# A minibinder against a DUF2538 domain-containing protein

The target is a DUF2538 domain-containing protein from Macrococcus, or possibly one domain of it.

Target sequence: MATRKTYERYEHIKHMFDKLDEIITSPGDLSHKRKDFYYLDEYHQQNYEALLIYYSDASQNPLMDGACYILGIPAIFKKLNIFDHEVPLDFVFDDESLSQTFTSLDVFDQYLIAAVLEVSNIQIFTPSGYAMGMTHWDMKHMQLFWQYTAILKLH

Starting binder: SAIEYIIKNYDLTEKEIKTLKKVSKILSGSQKEKFKKLFEKKELTGQVFQDVMALVASAKRNQ

Folding the sequences together gives this model.
């Protein structure tokens, strides 16, 4: 049992240490601009920054940067398993349908993710997640969406 | 300690051990406790790895 789990986890362990070394040796300049962003809490910020490091070059790609911000939302982040996905938004789909992980999210978080996909010309809802969100989001979700759009424009 | 637990359960290279020591140096006392507990879990799931990454990124930001 321990030997099999060690074998299965060894590739993940090596990958983890490579990423930790990257964090430690990086110049750390990415966090300066992001310090002033709107976050739900400290964990949202921590999760967002971790995703930006895990997905190489995400901080330099506005679509990936914004996606990491939304996926860092704690209710979403706790349901992700980054070992399962090379692309952060791939968790939304299971084969040709919406994944159970995605459909298990609060519907207003689903609309945020859907709006992120729509920026990349991927539609999963009719009416669109943007349209449903703009008419139903509370102020916290609106602030998350506004910050997301600001991230897209900072590049 | 987290370093002793990780070394006991994984065959780490000298480089990986050096990385663990670097991480330990930037963690606060409370962050060291959280770090140790994450590695004491019997399964290193993707969620555990996500939490480790988030913790270390937070510690790096606060330097």
């Amino acid at each position: 049992m321990a030997t099999r789990k060690t074998y299965e986890r060894y590739e993940h362990i090596k990958h983890m240490f490579d990423k930790l070394d990257e964090i430690i040796t990086s110049p750390g300049d990415l966090s300066h601009k992001r310090k002033d962003f709107y976050y739900l809490d400290e964990y949202h910020q921590q999760n967002y920054e971790a995703l930006l490091i895990y997905y190489s070059d995400a901080s330099q790609n506005p679509l990936m940067d914004g996606a990491c911000y939304i996926l860092g939302i704690p209710a979403i982040f706790k349901k992700l398993n980054i070992f399962d996905h090379e692309v952060p938004l791939d968790f939304v789909f299971d084969d040709e349908s919406l994944s159970q992980t995605f459909t298990s999210l609060d519907v207003f978080d689903q609309y945020l993710i859907a709006a992120v996909l729509e920026v990349s010309n991927i539609q999963i809802f009719t009416p669109s997640g943007y349209a449903m969100g703009m008419t139903h989001w509370d102020m916290k979700h609106m602030q998350l969406f506004w910050q997301y759009t600001a991230i897209l424009k900072l590049h | 300690s987290a370093i002793e637990y990780i070394i006991k359960n994984y065959d780490l290279t000298e480089k990986e051990i050096k990385t663990l020591k670097k991480v330990s140096k930037i963690l606060s006392g409370s962050q060291k406790e959280k770090f140790k507990k994450l590695f004491e879990k019997k399964e290193l799931t993707g969620q555990v790895f996500q939490d480790v990454m988030a913790l270390v990124a937070s510690a790096k930001r606060n330097q």

All structures here are computed, and every change in binding is a prediction rather than a measurement.

## Binder side chains around the target's Phe17

The first variant carries Leu20Gly in the binder's helix 2, where the leucine rests against the target's Phe17. It scores far below the starting design, which serves as the baseline until a variant improves on it. No reliable bound structure is predicted. Glycine removes a hydrophobic partner for the aromatic ring and also makes a helix more flexible, and either effect could be responsible.

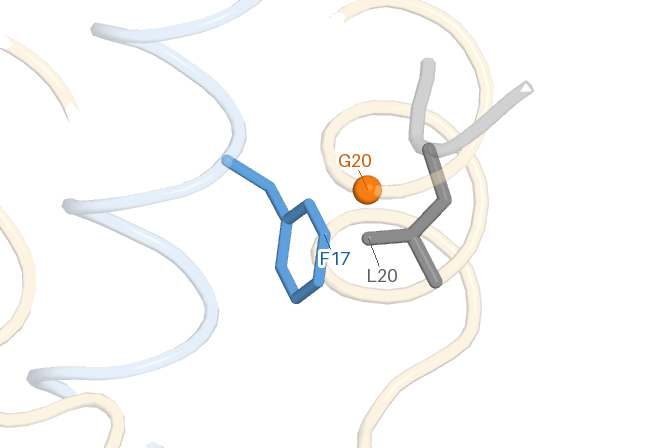
Leu20Gly is laid onto the earlier pose beside the target's Phe17, with the old side chain in gray, the new residue in orange and target residues in blue. Each close-up shows one of several predicted models, with close polar atoms joined by dashes; a bond that most other predictions lack is treated as absent in the text.

Lys22Ala and Phe49Asp come together. The binder's Lys22, in helix 2, forms a salt bridge with the target's Asp21 and touches Ile24, while Phe49, in helix 4, lies among the target's His15, Met16, Tyr54, Ile82 and Phe83. The pair scores far below the baseline, with no dependable placement on the target. Losing a salt bridge and putting a carboxylate in largely nonpolar surroundings are both plausible costs, but their shares cannot be separated.

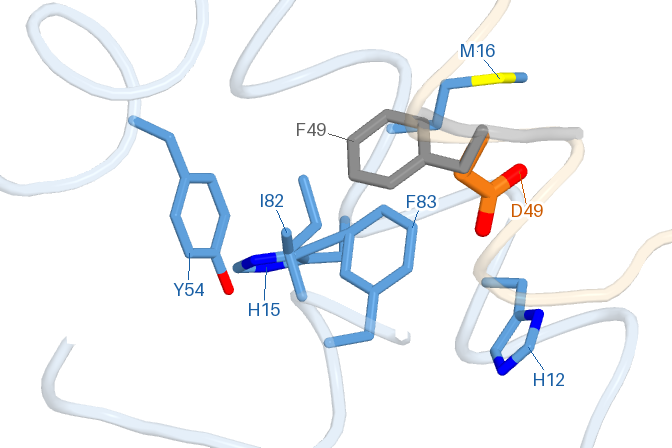
Phe49Asp is shown with the target's His15, Met16, Tyr54, Ile82 and Phe83.

The next variant combines Thr19Val and Gln31Arg. The binder's Thr19, in helix 2, touches the target's Phe17, Leu20 and Asp21 and hydrogen-bonds to the aspartate; Gln31, in helix 3, has no lasting target contact. This variant scores above the baseline and replaces it.

Val19 keeps the same neighbors without the hydrogen bond, and Arg31 stays clear of the target. Elsewhere, binder Lys15 gains a salt bridge to Asp18, Val23 reaches the target's Leu20, and Phe49 trades Tyr54 and Ile82 for Phe17, while binder Phe39 leaves Met16. Valine has threonine's shape with a methyl in place of the hydroxyl, which may suit this hydrophobic patch, although neither mutation is tested alone.

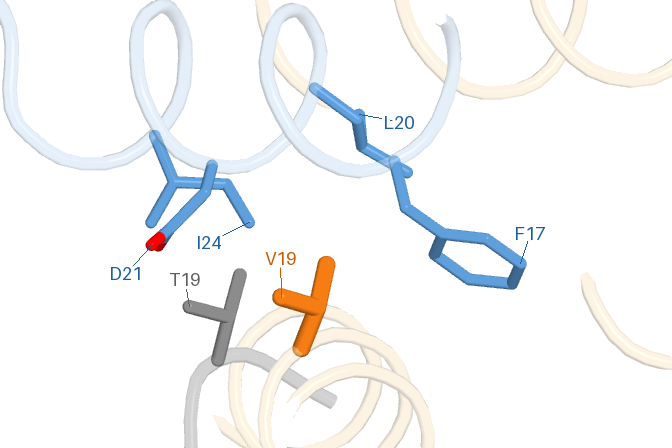
Thr19Val is shown with the target's Phe17, Leu20, Asp21 and Ile24.

Leu20Ser and Ile26Ala both alter helix 2. The binder's Leu20 still leans on the target's Phe17, whereas Ile26 makes no steady contact in this baseline. The variant scores far below the baseline, and its binding mode is uncertain. Together with the glycine result, this suggests that binder position 20 needs hydrophobic bulk, though shortening Ile26 may add to the loss.

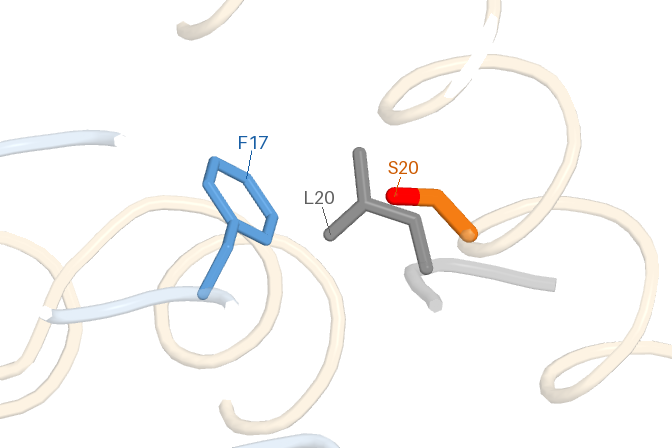
Leu20Ser is overlaid on the earlier pose next to the target's Phe17.

Val19Trp enlarges the binder residue that sits against the target's Phe17, Leu20 and Asp21. The result scores far below the baseline and yields no trustworthy complex. A site that accepts threonine and valine probably lacks room for an indole ring, so hydrophobicity seems useful here only at the right size.

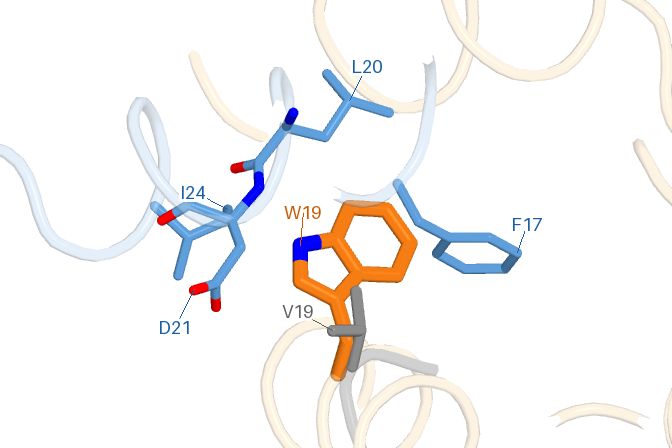
Val19Trp is shown among the target's Phe17, Leu20, Asp21 and Ile24.

Glu16Phe, in helix 2, is paired with Phe49Glu. The binder's Glu16 lies against the target's Phe17, and Phe49 now contacts Met16, Phe17, Leu20 and Phe83. Again the variant scores far below the baseline, without a convincing bound arrangement. As with aspartate, a charge at position 49 would be costly to bury among these nonpolar groups, but the new ring at position 16 could also interfere.

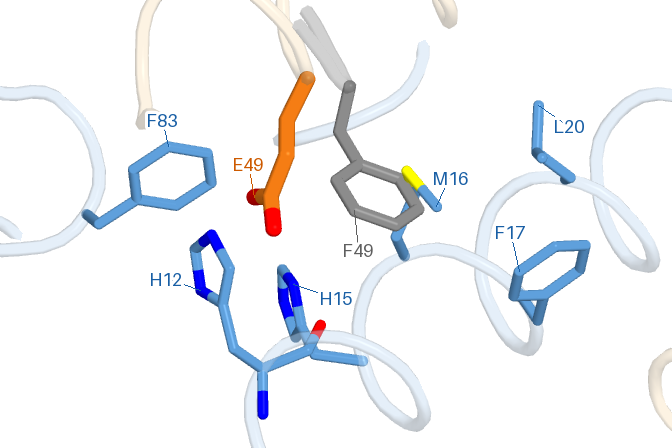
Phe49Glu is shown with the target's Met16, Phe17, Leu20 and Phe83.

## Helix 4 and the loop before helix 2

Val56Ser changes a helix 4 residue that meets the target's Ile24. It scores below the baseline. The serine only grazes the target's Leu20 and Ile23, and a new hydrogen bond from binder Lys34 to the target's Tyr43 evidently does not compensate. A small polar side chain probably covers this aliphatic surface less well than valine does.

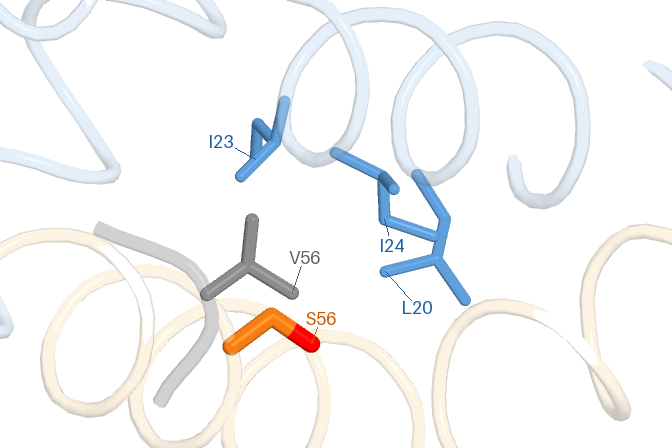
Val56Ser is shown beside the target's Leu20, Ile23 and Ile24.

Leu12Asp and Gln50Tyr affect separate parts of the binder. Leu12, in the loop before helix 2, touches the target's Phe17. Gln50, in helix 4, hydrogen-bonds to the backbone of the target's Phe77 and Ile82 and lies against both residues and Leu80. This combination scores far below the baseline, and the prediction settles on no clear complex. Tyrosine is unlikely to reproduce the amide's hydrogen bonds, and aspartate is a poor partner for a phenyl ring; either could explain the loss.

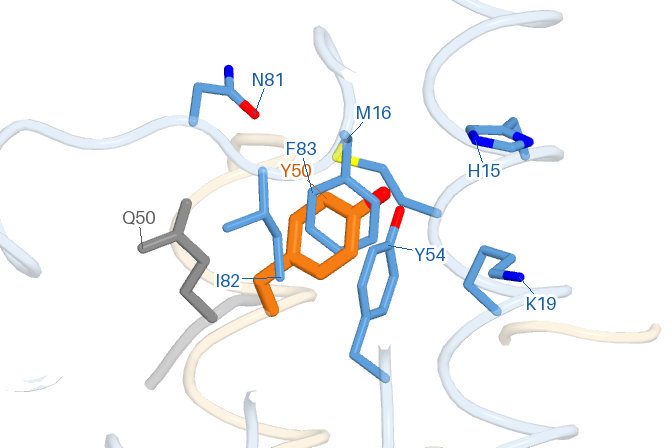
Gln50Tyr is laid onto the earlier pose near the target's Tyr54, Asn81, Ile82 and Phe83.

Ala54Asn replaces a methyl group on helix 4 that contacts the target's Gln46. Modest as the change looks, it scores far below the baseline and cannot be placed on the target with confidence. The helix may approach too closely here to admit a larger side chain, and asparagine also favors helices less than alanine does.

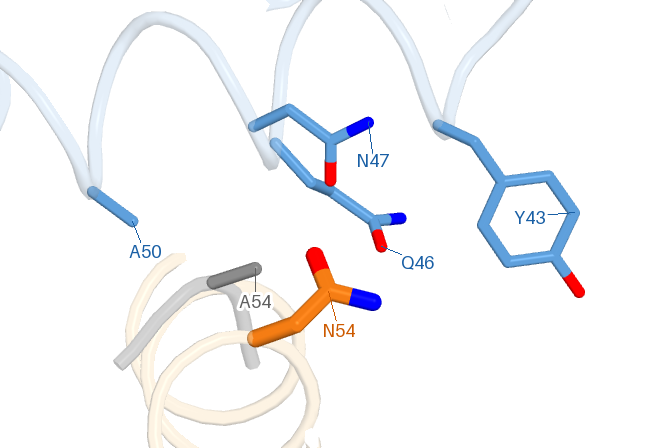
Ala54Asn is shown with the target's Tyr43, Gln46, Asn47 and Ala50.

Arg61Glu reverses a charge near the end of helix 4, where the arginine lies along the target's Gln45 and Glu49 and forms a salt bridge with the latter. The variant scores below the baseline. Glu61 still touches Glu49 and hydrogen-bonds to the backbone of the target's Leu30, but its charge sits close to those of Asp29 and Glu49. Binder Lys34 and Val56 gain contacts with Tyr43 and Ile23, respectively, while Met53 loses Ile82. Repulsion between carboxylates is the likeliest cost.

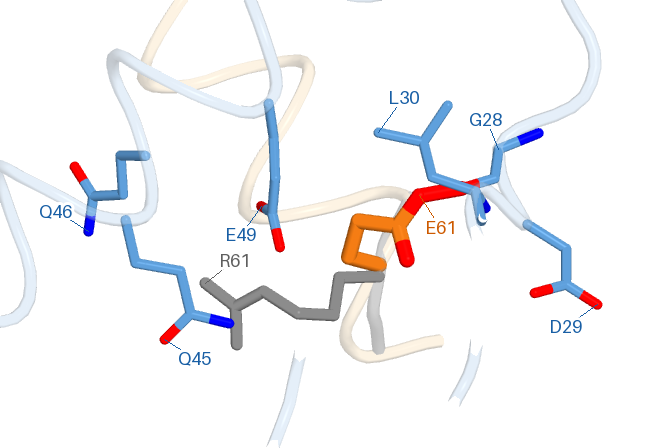
Arg61Glu is shown with the target's Asp29, Leu30, Gln45 and Glu49.

Leu12Gln and Glu16Leu change two binder residues that both touch the target's Phe17. Together they score far below the baseline. Gln12 leaves the ring and makes a backbone hydrogen bond with the target's Tyr10, while Leu16 contacts Tyr10, Lys14 and Phe17. Binder Ile6 and Phe39 also reach Phe17, and the binder's own Tyr10 shifts from the target's Arg9 to its Tyr10. These contacts do not readily explain so large a drop. Losing the leucine at position 12 may matter, as it may in the aspartate variant, but neither case isolates it.

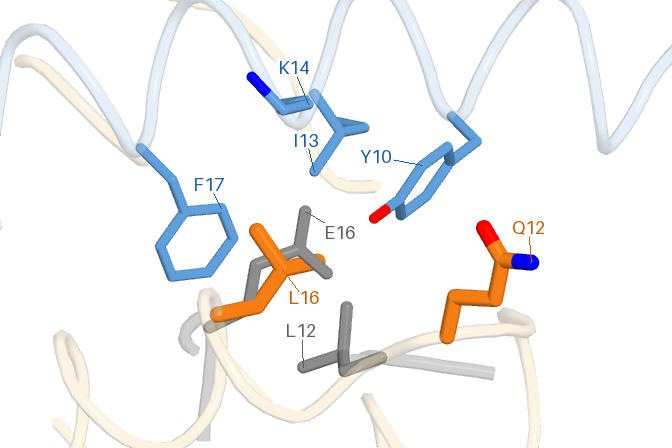
Glu16Leu and Leu12Gln are shown with the target's Tyr10, Ile13, Lys14 and Phe17.

Arg61Tyr returns to the binder arginine that touches the target's Gln45 and pairs with Glu49. This variant scores about level with the baseline and is not carried forward. The tyrosine lies against the target's Gly28, Leu30, Glu49 and Ile53. Its broad surface appears to make up for the salt bridge, which suggests that position 61 can do without a positive charge more easily than it can accept a negative one.

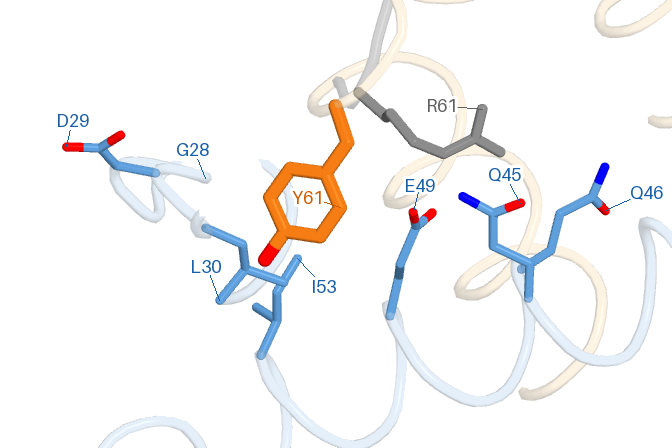
Arg61Tyr is shown with the target's Gly28, Leu30, Glu49 and Ile53.

Val52Asp alters a helix 4 residue in contact with the target's Leu20. It scores far below the baseline, and no credible binding geometry emerges. A carboxylate would have to shed water to sit against leucine, which offers neither a charge nor a side-chain hydrogen bond in return.

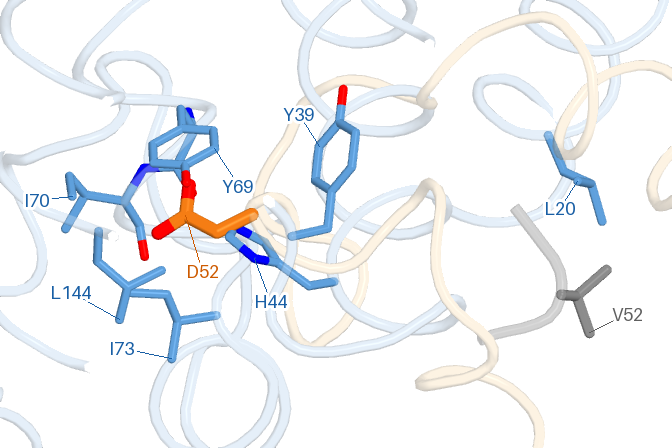
Val52Asp is overlaid on the earlier pose, with the target's Leu20 among the residues drawn.

## The faces of helices 2 and 4

Lys21Arg exchanges one basic residue for another in the binder's helix 2, at a position with no persistent target contact. The variant scores above the baseline and becomes the new one. Arg21 does not engage the target either, although binder Met53 gains the target's Leu20 and loses Ile82. The effect may be indirect, and the contacts offer no clear explanation.

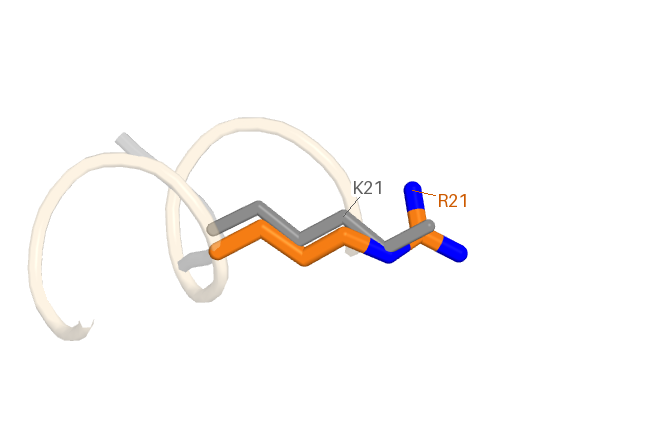
Lys21Arg is shown with no target residue close enough to be drawn.

Phe49Leu changes the binder ring that contacts the target's Met16, Phe17, Leu20 and Phe83. It scores far below the baseline. Leu49 keeps Met16, Phe17 and Phe83 but no longer reaches Leu20, and binder Lys60 loses the target's Gly28. Because this mutation stands alone and remains nonpolar, it suggests that hydrophobicity is not enough: the site seems to need the size or flat aromatic face of phenylalanine, which the acidic replacements also lack.

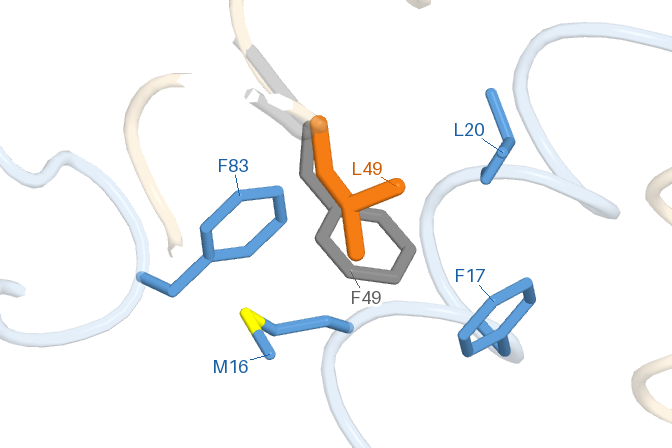
Phe49Leu is shown with the target's Met16, Phe17, Leu20 and Phe83.

Asp51Glu and Met53Leu are both in helix 4. The binder's Asp51 just brushes the target's Phe77, while Met53 extends among Leu20, Ile23, Tyr54 and Phe83. The pair scores below the baseline. Glu51 remains marginal, Leu53 keeps the methionine's partners except Tyr54, and binder Lys60 again loses Gly28. Methionine's longer, flexible chain may fit better than a branched one, but a contribution from Glu51 cannot be excluded.

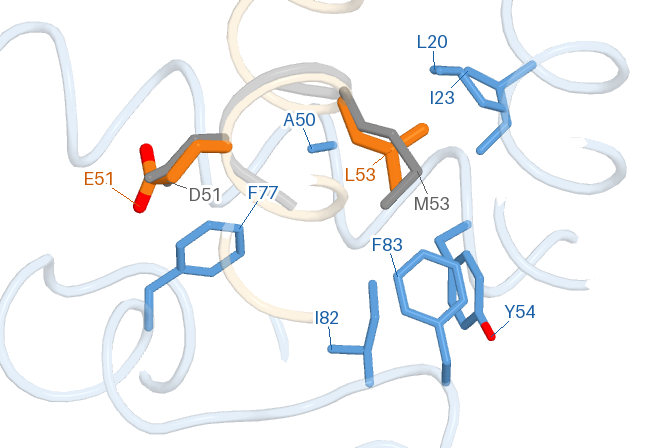
Met53Leu and Asp51Glu are shown with the target's Leu20, Ile23, Tyr54, Phe77 and Phe83.

Lys60Phe replaces a helix 4 side chain that hydrogen-bonds to the backbone of the target's Ile24 and Ser26 and touches Ile24 and Gly28. The variant scores far below the baseline, with its position on the target unresolved. Backbone carbonyls where a helix gives way to a loop are natural partners for lysine's ammonium group. A phenyl ring cannot donate those hydrogen bonds and may also crowd the loop.

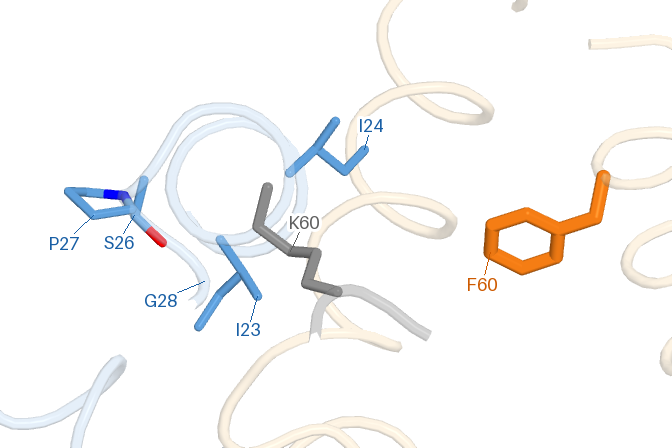
Lys60Phe is laid onto the earlier pose beside the target's Ile24, Ser26, Pro27 and Gly28.

Lys15Phe, in helix 2, comes with Gly46Ser, in helix 4. The binder's Lys15 forms a salt bridge with the target's Asp18, and Gly46 only skims Met16, Asn81 and Phe83. This variant scores above the baseline and takes its place. Phe15 gives up the salt bridge and rests against the target's Asp21, Ser46 makes firmer contact with Asn81 and Phe83, and binder Met53 gains Lys19. Serine may fill a small gap and steady the helix, and the ring may add useful contact surface, but the gain belongs to the pair.

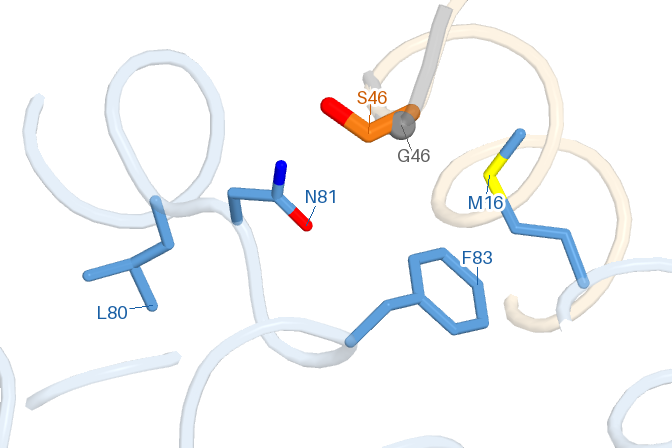
Gly46Ser is shown with the target's Met16, Leu80, Asn81 and Phe83.

## The whole interface

The best design carries Lys15Phe, Thr19Val, Lys21Arg, Gln31Arg and Gly46Ser. It scores far above the starting binder, and its interface is predicted with confidence.

Final binder: SAIEYIIKNYDLTEFEIKVLRKVSKILSGSRKEKFKKLFEKKELTSQVFQDVMALVASAKRNQ

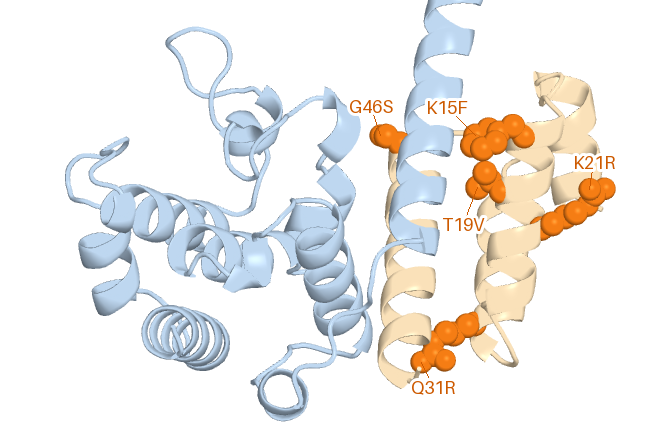
The final complex is shown with the target in pale blue, the binder in pale orange and the side chains that differ from the start as orange spheres.

The predictions favor close hydrophobic cover of the target helix bearing Met16, Phe17, Leu20, Ile23 and Ile24. Single mutations support a large aromatic residue at binder position 49, leucine at 20, valines at 52 and 56, and a compact side chain at 19. Paired mutations give weaker support to keeping Leu12 and Met53 and to adopting Phe15 and Ser46.

Around this core, the predictions favor binder Lys60 as a donor to the target's backbone and a small alanine at position 54 against Gln46. They are also consistent with retaining Gln50 for its backbone hydrogen bonds and Lys22 for its salt bridge to Asp21. Binder position 61 accepts arginine or tyrosine, and arginine at 21 is preferred for unclear reasons. What they disfavor is charged or small polar residues on the hydrophobic patch, added bulk at binder positions 19 and 54, and a negative charge beside the target's Asp29 and Glu49.